# Nanobody design against a bacterial Rrf2 family transcriptional regulator

Target sequence: MFTKSCDYGILATFYIANNSNEKKYVGLKEIADATSIPPHFLSKVLSILVKNKILSSTKGLNGGFKLKRNATKINMLDIIKAIDGTDIFDNCLLGLKECSDENPCLIHDHYKIIKEDFINLLSKETLQVLIEHLKNRENKN

Starting nanobody, numbered sequentially rather than by an antibody scheme: QVQLQESGGGLVQAGGSLRLSCAASGSISRNPAMGWYRQAPGKQREFVAISDGEEIDYAGSVKGRFTISRDNAKNTVYLQMNSLEPEDTAVYYCNVAEPFKQYWGQGTQVTVSA

Co-folded model of the target and the binder:
């Protein structure tokens, strides 16, 4: 459904959210080692997330990445849009350019419902919610 | 539970070519990142090439001479090495990466004589 870059972005941003704070940036090597994202692809994805104001960065020996905004203000949809854009949400499932509410394809109305529900789910899954889910699973184990 | 088997190493004269293969078996994610690293005696392991199925990257020292490719149906990654030089002599390791996990092969020796 989403690109490998999008997968890397979600994994990396989650790691950063869980391991950085006001005073601490998380470096590229630490992120790559922990997530097993290939460093060369990770650096490209992190640059995109900084450009889209999801992450902030500082250069230098002690540089790295942290969230640009509070974890309650960053959701899965924000990350996906930053990396993959909106085409998956705007396109017809069958690839028909003329497909619209006014000129629906065979499955337009049913697909629209599923797509809207999916977008709503992604909007509710903030980084804060995901961190809380992780903590709850660790307590059960 | 992931097993990696490299093959294709050997001895070759400078200017020659070799093709390395690495087959992955076991329970791995769909379309993991697959690549090659190498380690010469007395040196740290260094990056050679990687493919995640959508993008490919190479170390500067091998760009233009080496080509990575993959057969996703066989979970196999290849490294075509052309215009080999003595400094390419190393043990070459296959690497498979999935979220939070990496797997390494046992390595295959490549030796390039003058």

All structures and binding effects described here are computed, not measured.

## 1. Position 32

Pro32, in the nanobody's CDR1, makes no steady contact with the target. What does mutating proline 32 to leucine do?

The modelled interface improves, and this variant becomes the parent. Leu32 packs against the target's Tyr8 and Leu11, and the nanobody's Glu98 gains a backbone hydrogen bond to target Ser36. Leucine probably helps by reaching a hydrophobic helix surface that proline leaves uncovered.

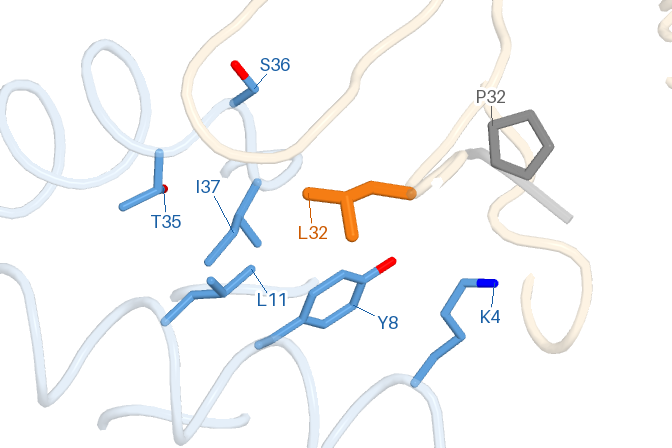
Proline 32 to leucine near target Tyr8, Leu11 and Ser36, with the old side chain gray, the new one orange and target residues blue. In every panel, a dashed line is a polar contact in that particular model; the text goes by what most predictions agree on, which may be fewer bonds.

## 2. Position 30

Arg30, also in CDR1, forms a salt bridge with the target's Asp7. How does arginine 30 to serine fare?

Predicted binding is greatly reduced, so the parent stays. The variant has no reliable docked position. Serine is short and uncharged, which suggests that the lost salt bridge is an important anchor.

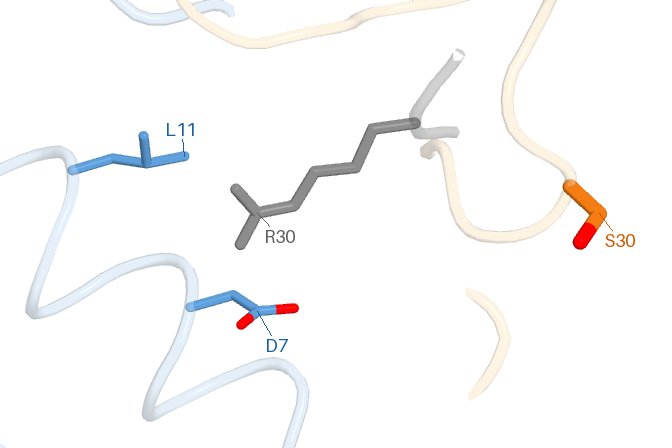
Arginine 30 to serine near target Asp7 and Leu11, with the variant overlaid on the parent's pose.

## 3. Position 102

Gln102, in CDR3, rests against Ser36 in a target loop. What follows from glutamine 102 to lysine?

The variant is predicted to bind more weakly and is set aside. The nanobody shifts, with Lys102 touching target Ala34 and hydrogen bonding to the backbone of Asp33. Other contacts appear, including a salt bridge from the nanobody's Asp52 to target Lys4. However, Asn31 loses its backbone hydrogen bond to Lys4, and Leu32 leaves Tyr8 and Leu11. In this parent, the CDR1 losses seem to outweigh the gains.

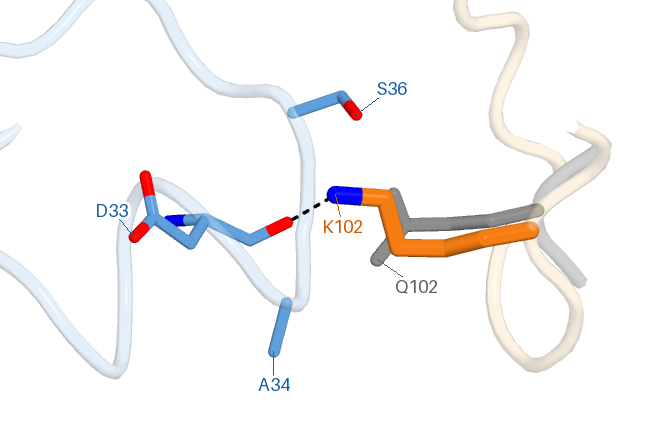
Glutamine 102 to lysine near target Asp33, Ala34 and Ser36, with the parent overlaid on the new pose.

## 4. Positions 50 and 57

In CDR2, Ile50 packs against the target's Pro38 and Phe41, and Asp57 against His40 and Phe41. What happens with isoleucine 50 to valine plus aspartate 57 to glutamate?

The pair is predicted to be helpful, and both mutations enter the parent. The packing partners stay the same, while Glu57 adds a hydrogen bond to His40. Glutamate's extra reach may explain this, though the benefit cannot be assigned to either mutation alone.

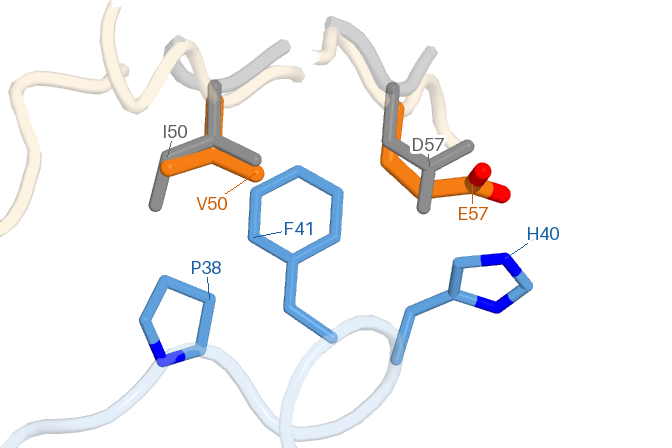
Aspartate 57 to glutamate and isoleucine 50 to valine beside target Pro38, His40 and Phe41.

## 5. Positions 30, 33, 52 and 102

The nanobody's Arg30 pairs with target Asp7, Ala33 touches Pro38, and Gln102 touches Ser36. Its Asp52 packs against Lys4, Tyr8 and Phe41 and hydrogen bonds to Tyr8. What is the effect of arginine 30 to leucine, alanine 33 to leucine, aspartate 52 to asparagine and glutamine 102 to asparagine?

The modelled interface deteriorates sharply, and none is kept. No convincing complex emerges. Losing the Arg30 salt bridge could be enough, as variant 2 suggests, and Leu33 may also crowd Pro38.

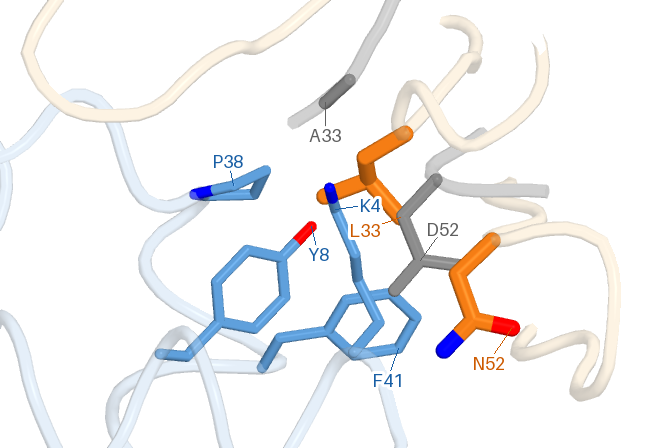
Aspartate 52 to asparagine and alanine 33 to leucine near target Lys4, Tyr8, Pro38 and Phe41.

## 6. Positions 52 and 97

Asp52 hydrogen bonds to target Tyr8 and touches Lys4 and Phe41, while Ala97 in CDR3 lies against Ser36. How does aspartate 52 to asparagine fare alongside alanine 97 to arginine?

This combination is predicted to be very harmful and is dropped. The nanobody's placement becomes uncertain. Asparagine preserves aspartate's shape and can still hydrogen bond, whereas arginine brings bulk and charge to a small site. Crowding at 97 is therefore plausible, but neither mutation is isolated.

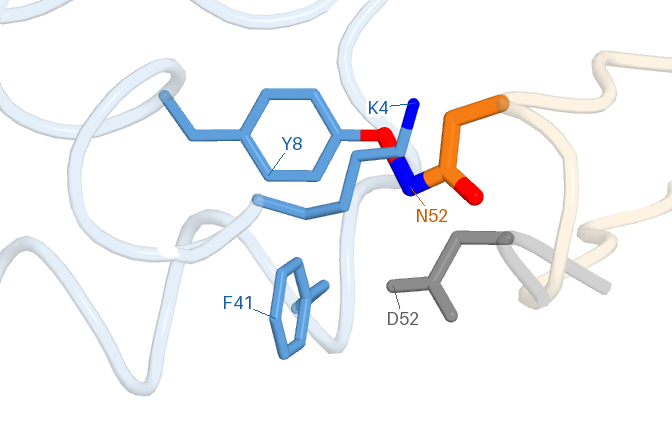
Aspartate 52 to asparagine among target Lys4, Tyr8 and Phe41.

## 7. Positions 32, 33, 52 and 102

Leu32 covers target Tyr8 and Leu11, Ala33 meets Pro38, Asp52 hydrogen bonds to Tyr8, and Gln102 meets Ser36. What comes of leucine 32 to proline, alanine 33 to valine, aspartate 52 to valine and glutamine 102 to glutamate?

Predicted binding is much reduced, and the parent is retained. The variant does not settle into a dependable pose. Proline undoes the first improvement, and valine's side chain cannot hydrogen bond, so weakened contact around Tyr8 may contribute.

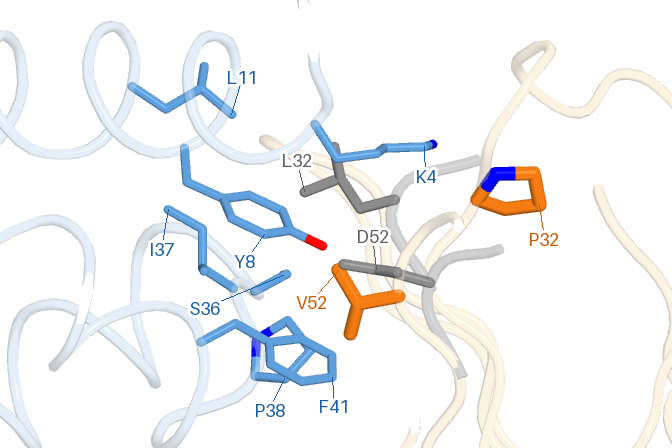
Aspartate 52 to valine and leucine 32 to proline near target Lys4, Tyr8, Leu11 and Phe41, overlaid on the parent's pose.

## 8. Positions 30, 32, 55 and 100

Arg30 and Glu55 form salt bridges with target Asp7 and Lys44, respectively, and Glu55 also touches Phe41. Leu32 covers Tyr8 and Leu11. Phe100, in CDR3, packs against Leu11 and Thr35 and shares a backbone hydrogen bond with Thr35. What do arginine 30 to valine, leucine 32 to tyrosine, glutamate 55 to valine and phenylalanine 100 to alanine do together?

The variant is predicted to bind far more weakly and is discarded. It has no trustworthy binding position. Two salt bridges and an aromatic ring are removed at once, and any of these losses could matter.

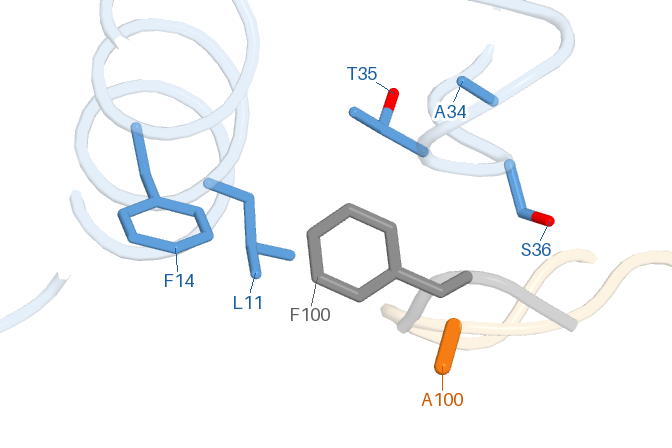
Phenylalanine 100 to alanine near target Leu11, Phe14, Ala34 and Thr35.

## 9. Positions 30, 32, 50 and 100

The parent's Arg30 pairs with target Asp7, Leu32 covers Tyr8 and Leu11, Val50 meets Pro38 and Phe41, and Phe100 meets Leu11 and Thr35. What results from arginine 30 to tyrosine, leucine 32 to proline, valine 50 to isoleucine and phenylalanine 100 to tyrosine?

The modelled interface deteriorates greatly, so the parent stands. Tyr30 finds no lasting partner, Pro32 only grazes Lys4, and Ala97 loses contact with Ser36. Ile50 and Tyr100 keep their predecessors' contacts, with Tyr100 adding Ala34, and Glu57 gains a salt bridge to Lys44. These gains apparently cannot make up for the weakened CDR1.

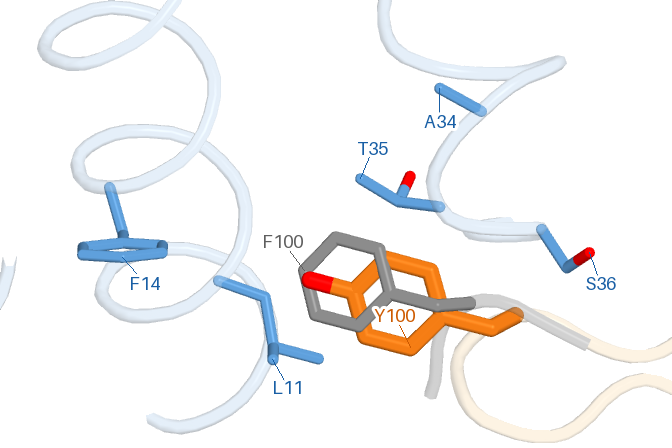
Phenylalanine 100 to tyrosine near target Leu11, Phe14, Ala34 and Thr35.

## 10. Positions 99 and 100

Pro99 and Phe100 both touch target Leu11, and Phe100 also packs and hydrogen bonds with Thr35. What about proline 99 to phenylalanine with phenylalanine 100 to leucine?

The change is predicted to be strongly harmful and is not carried forward. No clear docking arrangement remains. Both side chains are still hydrophobic, so shape may be the issue: the loop loses proline's rigidity, and its aromatic ring moves to another position.

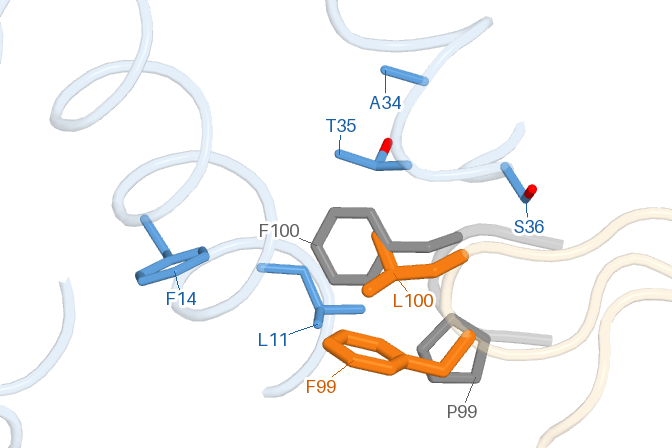
Phenylalanine 100 to leucine and proline 99 to phenylalanine near target Leu11, Phe14 and Thr35, overlaid on the parent's pose.

## 11. Positions 52, 57, 100 and 102

Asp52 hydrogen bonds to target Tyr8 and Glu57 to His40, and both touch Phe41. Phe100 lies against Leu11 and Thr35, and Gln102 against Ser36. What is the result of aspartate 52 to asparagine, glutamate 57 to alanine, phenylalanine 100 to tryptophan and glutamine 102 to lysine?

This variant is predicted to bind more tightly and becomes the parent. Trp100 keeps the old contacts and extends to the target's Phe14, Tyr15 and Ala34. Asn52 preserves the Tyr8 hydrogen bond, and Ala57 packs against His40 and Phe41 without one. Lys102 stays at Ser36, which Leu32 now also touches.

The larger ring covering more hydrophobic surface is a plausible reason, though no variant isolates it. Asn52 and Lys102 both appeared in weaker variants, so their effects may depend on the accompanying mutations.

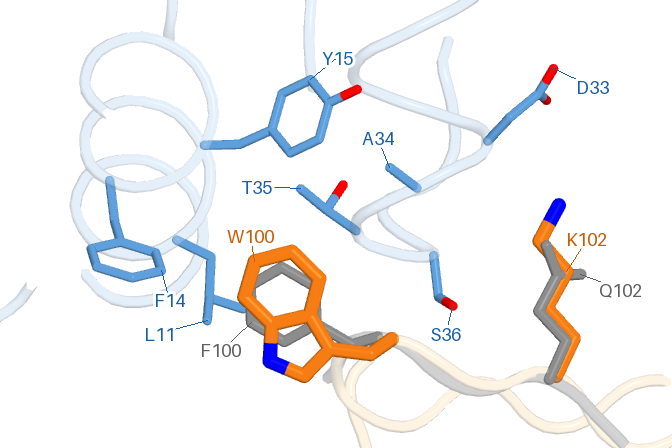
Phenylalanine 100 to tryptophan and glutamine 102 to lysine near target Leu11, Phe14, Tyr15, Thr35 and Ser36.

## 12. Positions 32, 52, 55 and 98

Leu32 touches target Tyr8, Leu11 and Ser36, and both it and Asn52 hydrogen bond to Tyr8, Leu32 through backbone. Glu55 pairs with Lys44, and Glu98 has a backbone hydrogen bond to Ser36. How do leucine 32 to valine, asparagine 52 to tyrosine, glutamate 55 to aspartate and glutamate 98 to isoleucine fare?

Predicted binding is severely reduced, and all four are left behind. The complex cannot be modelled with confidence. The shorter Val32 and Asp55 may fall short of their partners, while Tyr52 may be too large for its site.

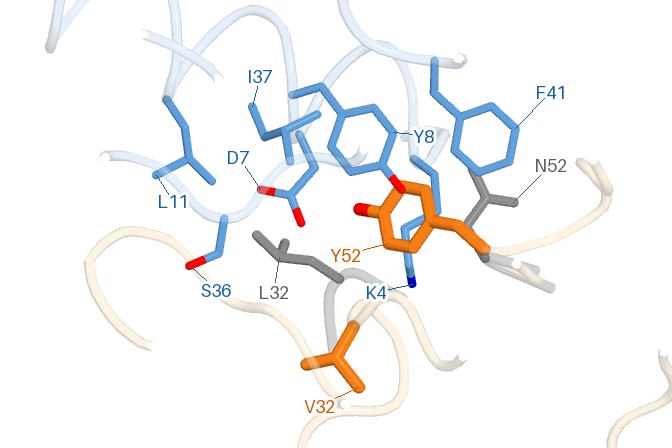
Leucine 32 to valine and asparagine 52 to tyrosine near target Lys4, Tyr8, Leu11 and Phe41, overlaid on the parent's pose.

## 13. Positions 33 and 54

Ala33 sits against target Pro38. Glu54, in CDR2, touches Thr3 and Lys4 and hydrogen bonds to the Lys4 backbone. What happens with alanine 33 to tyrosine and glutamate 54 to aspartate?

The pair is predicted to be very harmful, leaving the parent in place. The nanobody has no well-defined pose. Tyrosine may collide with the loop around Pro38, or aspartate may be too short to reach Lys4.

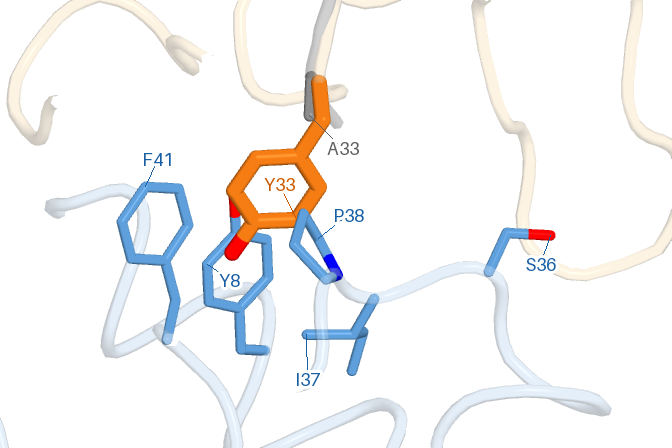
Alanine 33 to tyrosine near target Tyr8, Ile37, Pro38 and Phe41, overlaid on the parent's pose.

## 14. Positions 30, 33, 54 and 55

Arg30 and Glu55 pair with target Asp7 and Lys44, Ala33 touches Pro38, and Glu54 hydrogen bonds to Lys4. What follows from arginine 30 to glutamine, alanine 33 to methionine, glutamate 54 to asparagine and glutamate 55 to phenylalanine?

The modelled interface deteriorates badly, and the variant is not adopted. Its docking is unresolved. Both salt bridges are removed and position 33 is enlarged again, giving several possible causes.

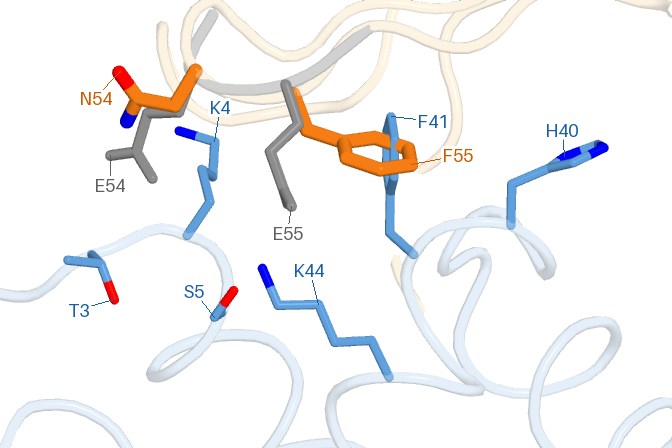
Glutamate 55 to phenylalanine and glutamate 54 to asparagine near target Thr3, Lys4, Phe41 and Lys44, overlaid on the parent's pose.

## 15. Position 99

Pro99 packs against target Leu11. What does proline 99 to leucine do on its own?

The variant is predicted to bind much more weakly, so proline stays. Leu99 still touches Leu11, and the only contact lost is between Leu32 and target Ser36. That hardly explains so large an effect. Proline may hold CDR3 in shape, which would also fit variant 10.

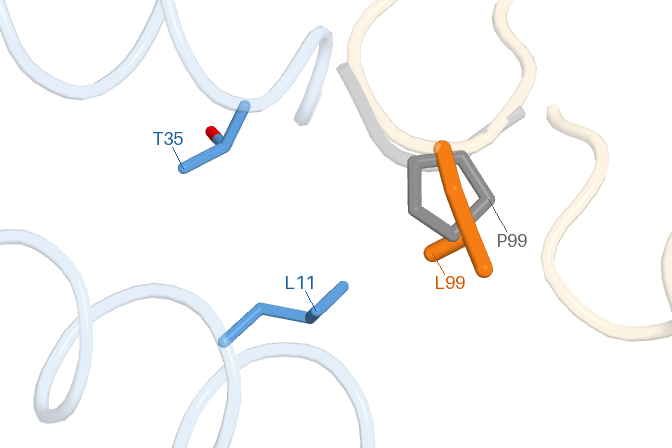
Proline 99 to leucine near target Leu11 and Thr35.

## What the predictions favor

The best design is variant 11: QVQLQESGGGLVQAGGSLRLSCAASGSISRNLAMGWYRQAPGKQREFVAVSNGEEIAYAGSVKGRFTISRDNAKNTVYLQMNSLEPEDTAVYYCNVAEPWKKYWGQGTQVTVSA

It differs from the start by Leu32, Val50, Asn52, Ala57, Trp100 and Lys102. Its predicted binding is greatly improved, and its interface is modelled with confidence.

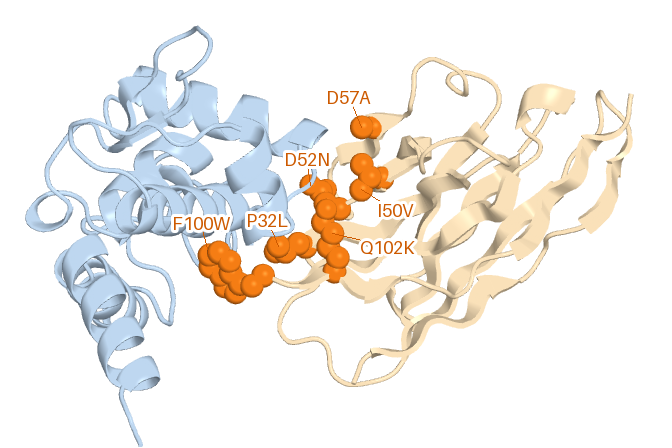
The final complex, with the target pale blue, the nanobody pale orange and side chains that differ from the start as orange spheres.

The predictions favor hydrophobic cover for the target helix bearing Tyr8, Leu11, Phe14 and Tyr15. The nanobody supplies it with leucine at 32, proline at 99 and a large aromatic at 100. Arginine at 30 provides a positive charge for Asp7. Single mutations support Arg30, Leu32 and Pro99, while the case for Trp100 rests on a combination.

Around the target's Pro38, His40 and Phe41, the favored design pairs framework Phe47 with compact side chains at 33, 50 and 57. It places a small hydrogen-bonding residue at 52 for Tyr8, and glutamates at 54 and 55 for the Lys4 backbone and the Lys44 charge. CDR3 backbone hydrogen bonds hold Thr35 and Ser36.

The predictions argue most clearly against replacing Arg30 or Pro99, or gaining contacts at the expense of CDR1. Bulk at 33, 52 or 97 and shorter side chains at 54 or 55 also look unfavorable, although these appear only alongside other mutations.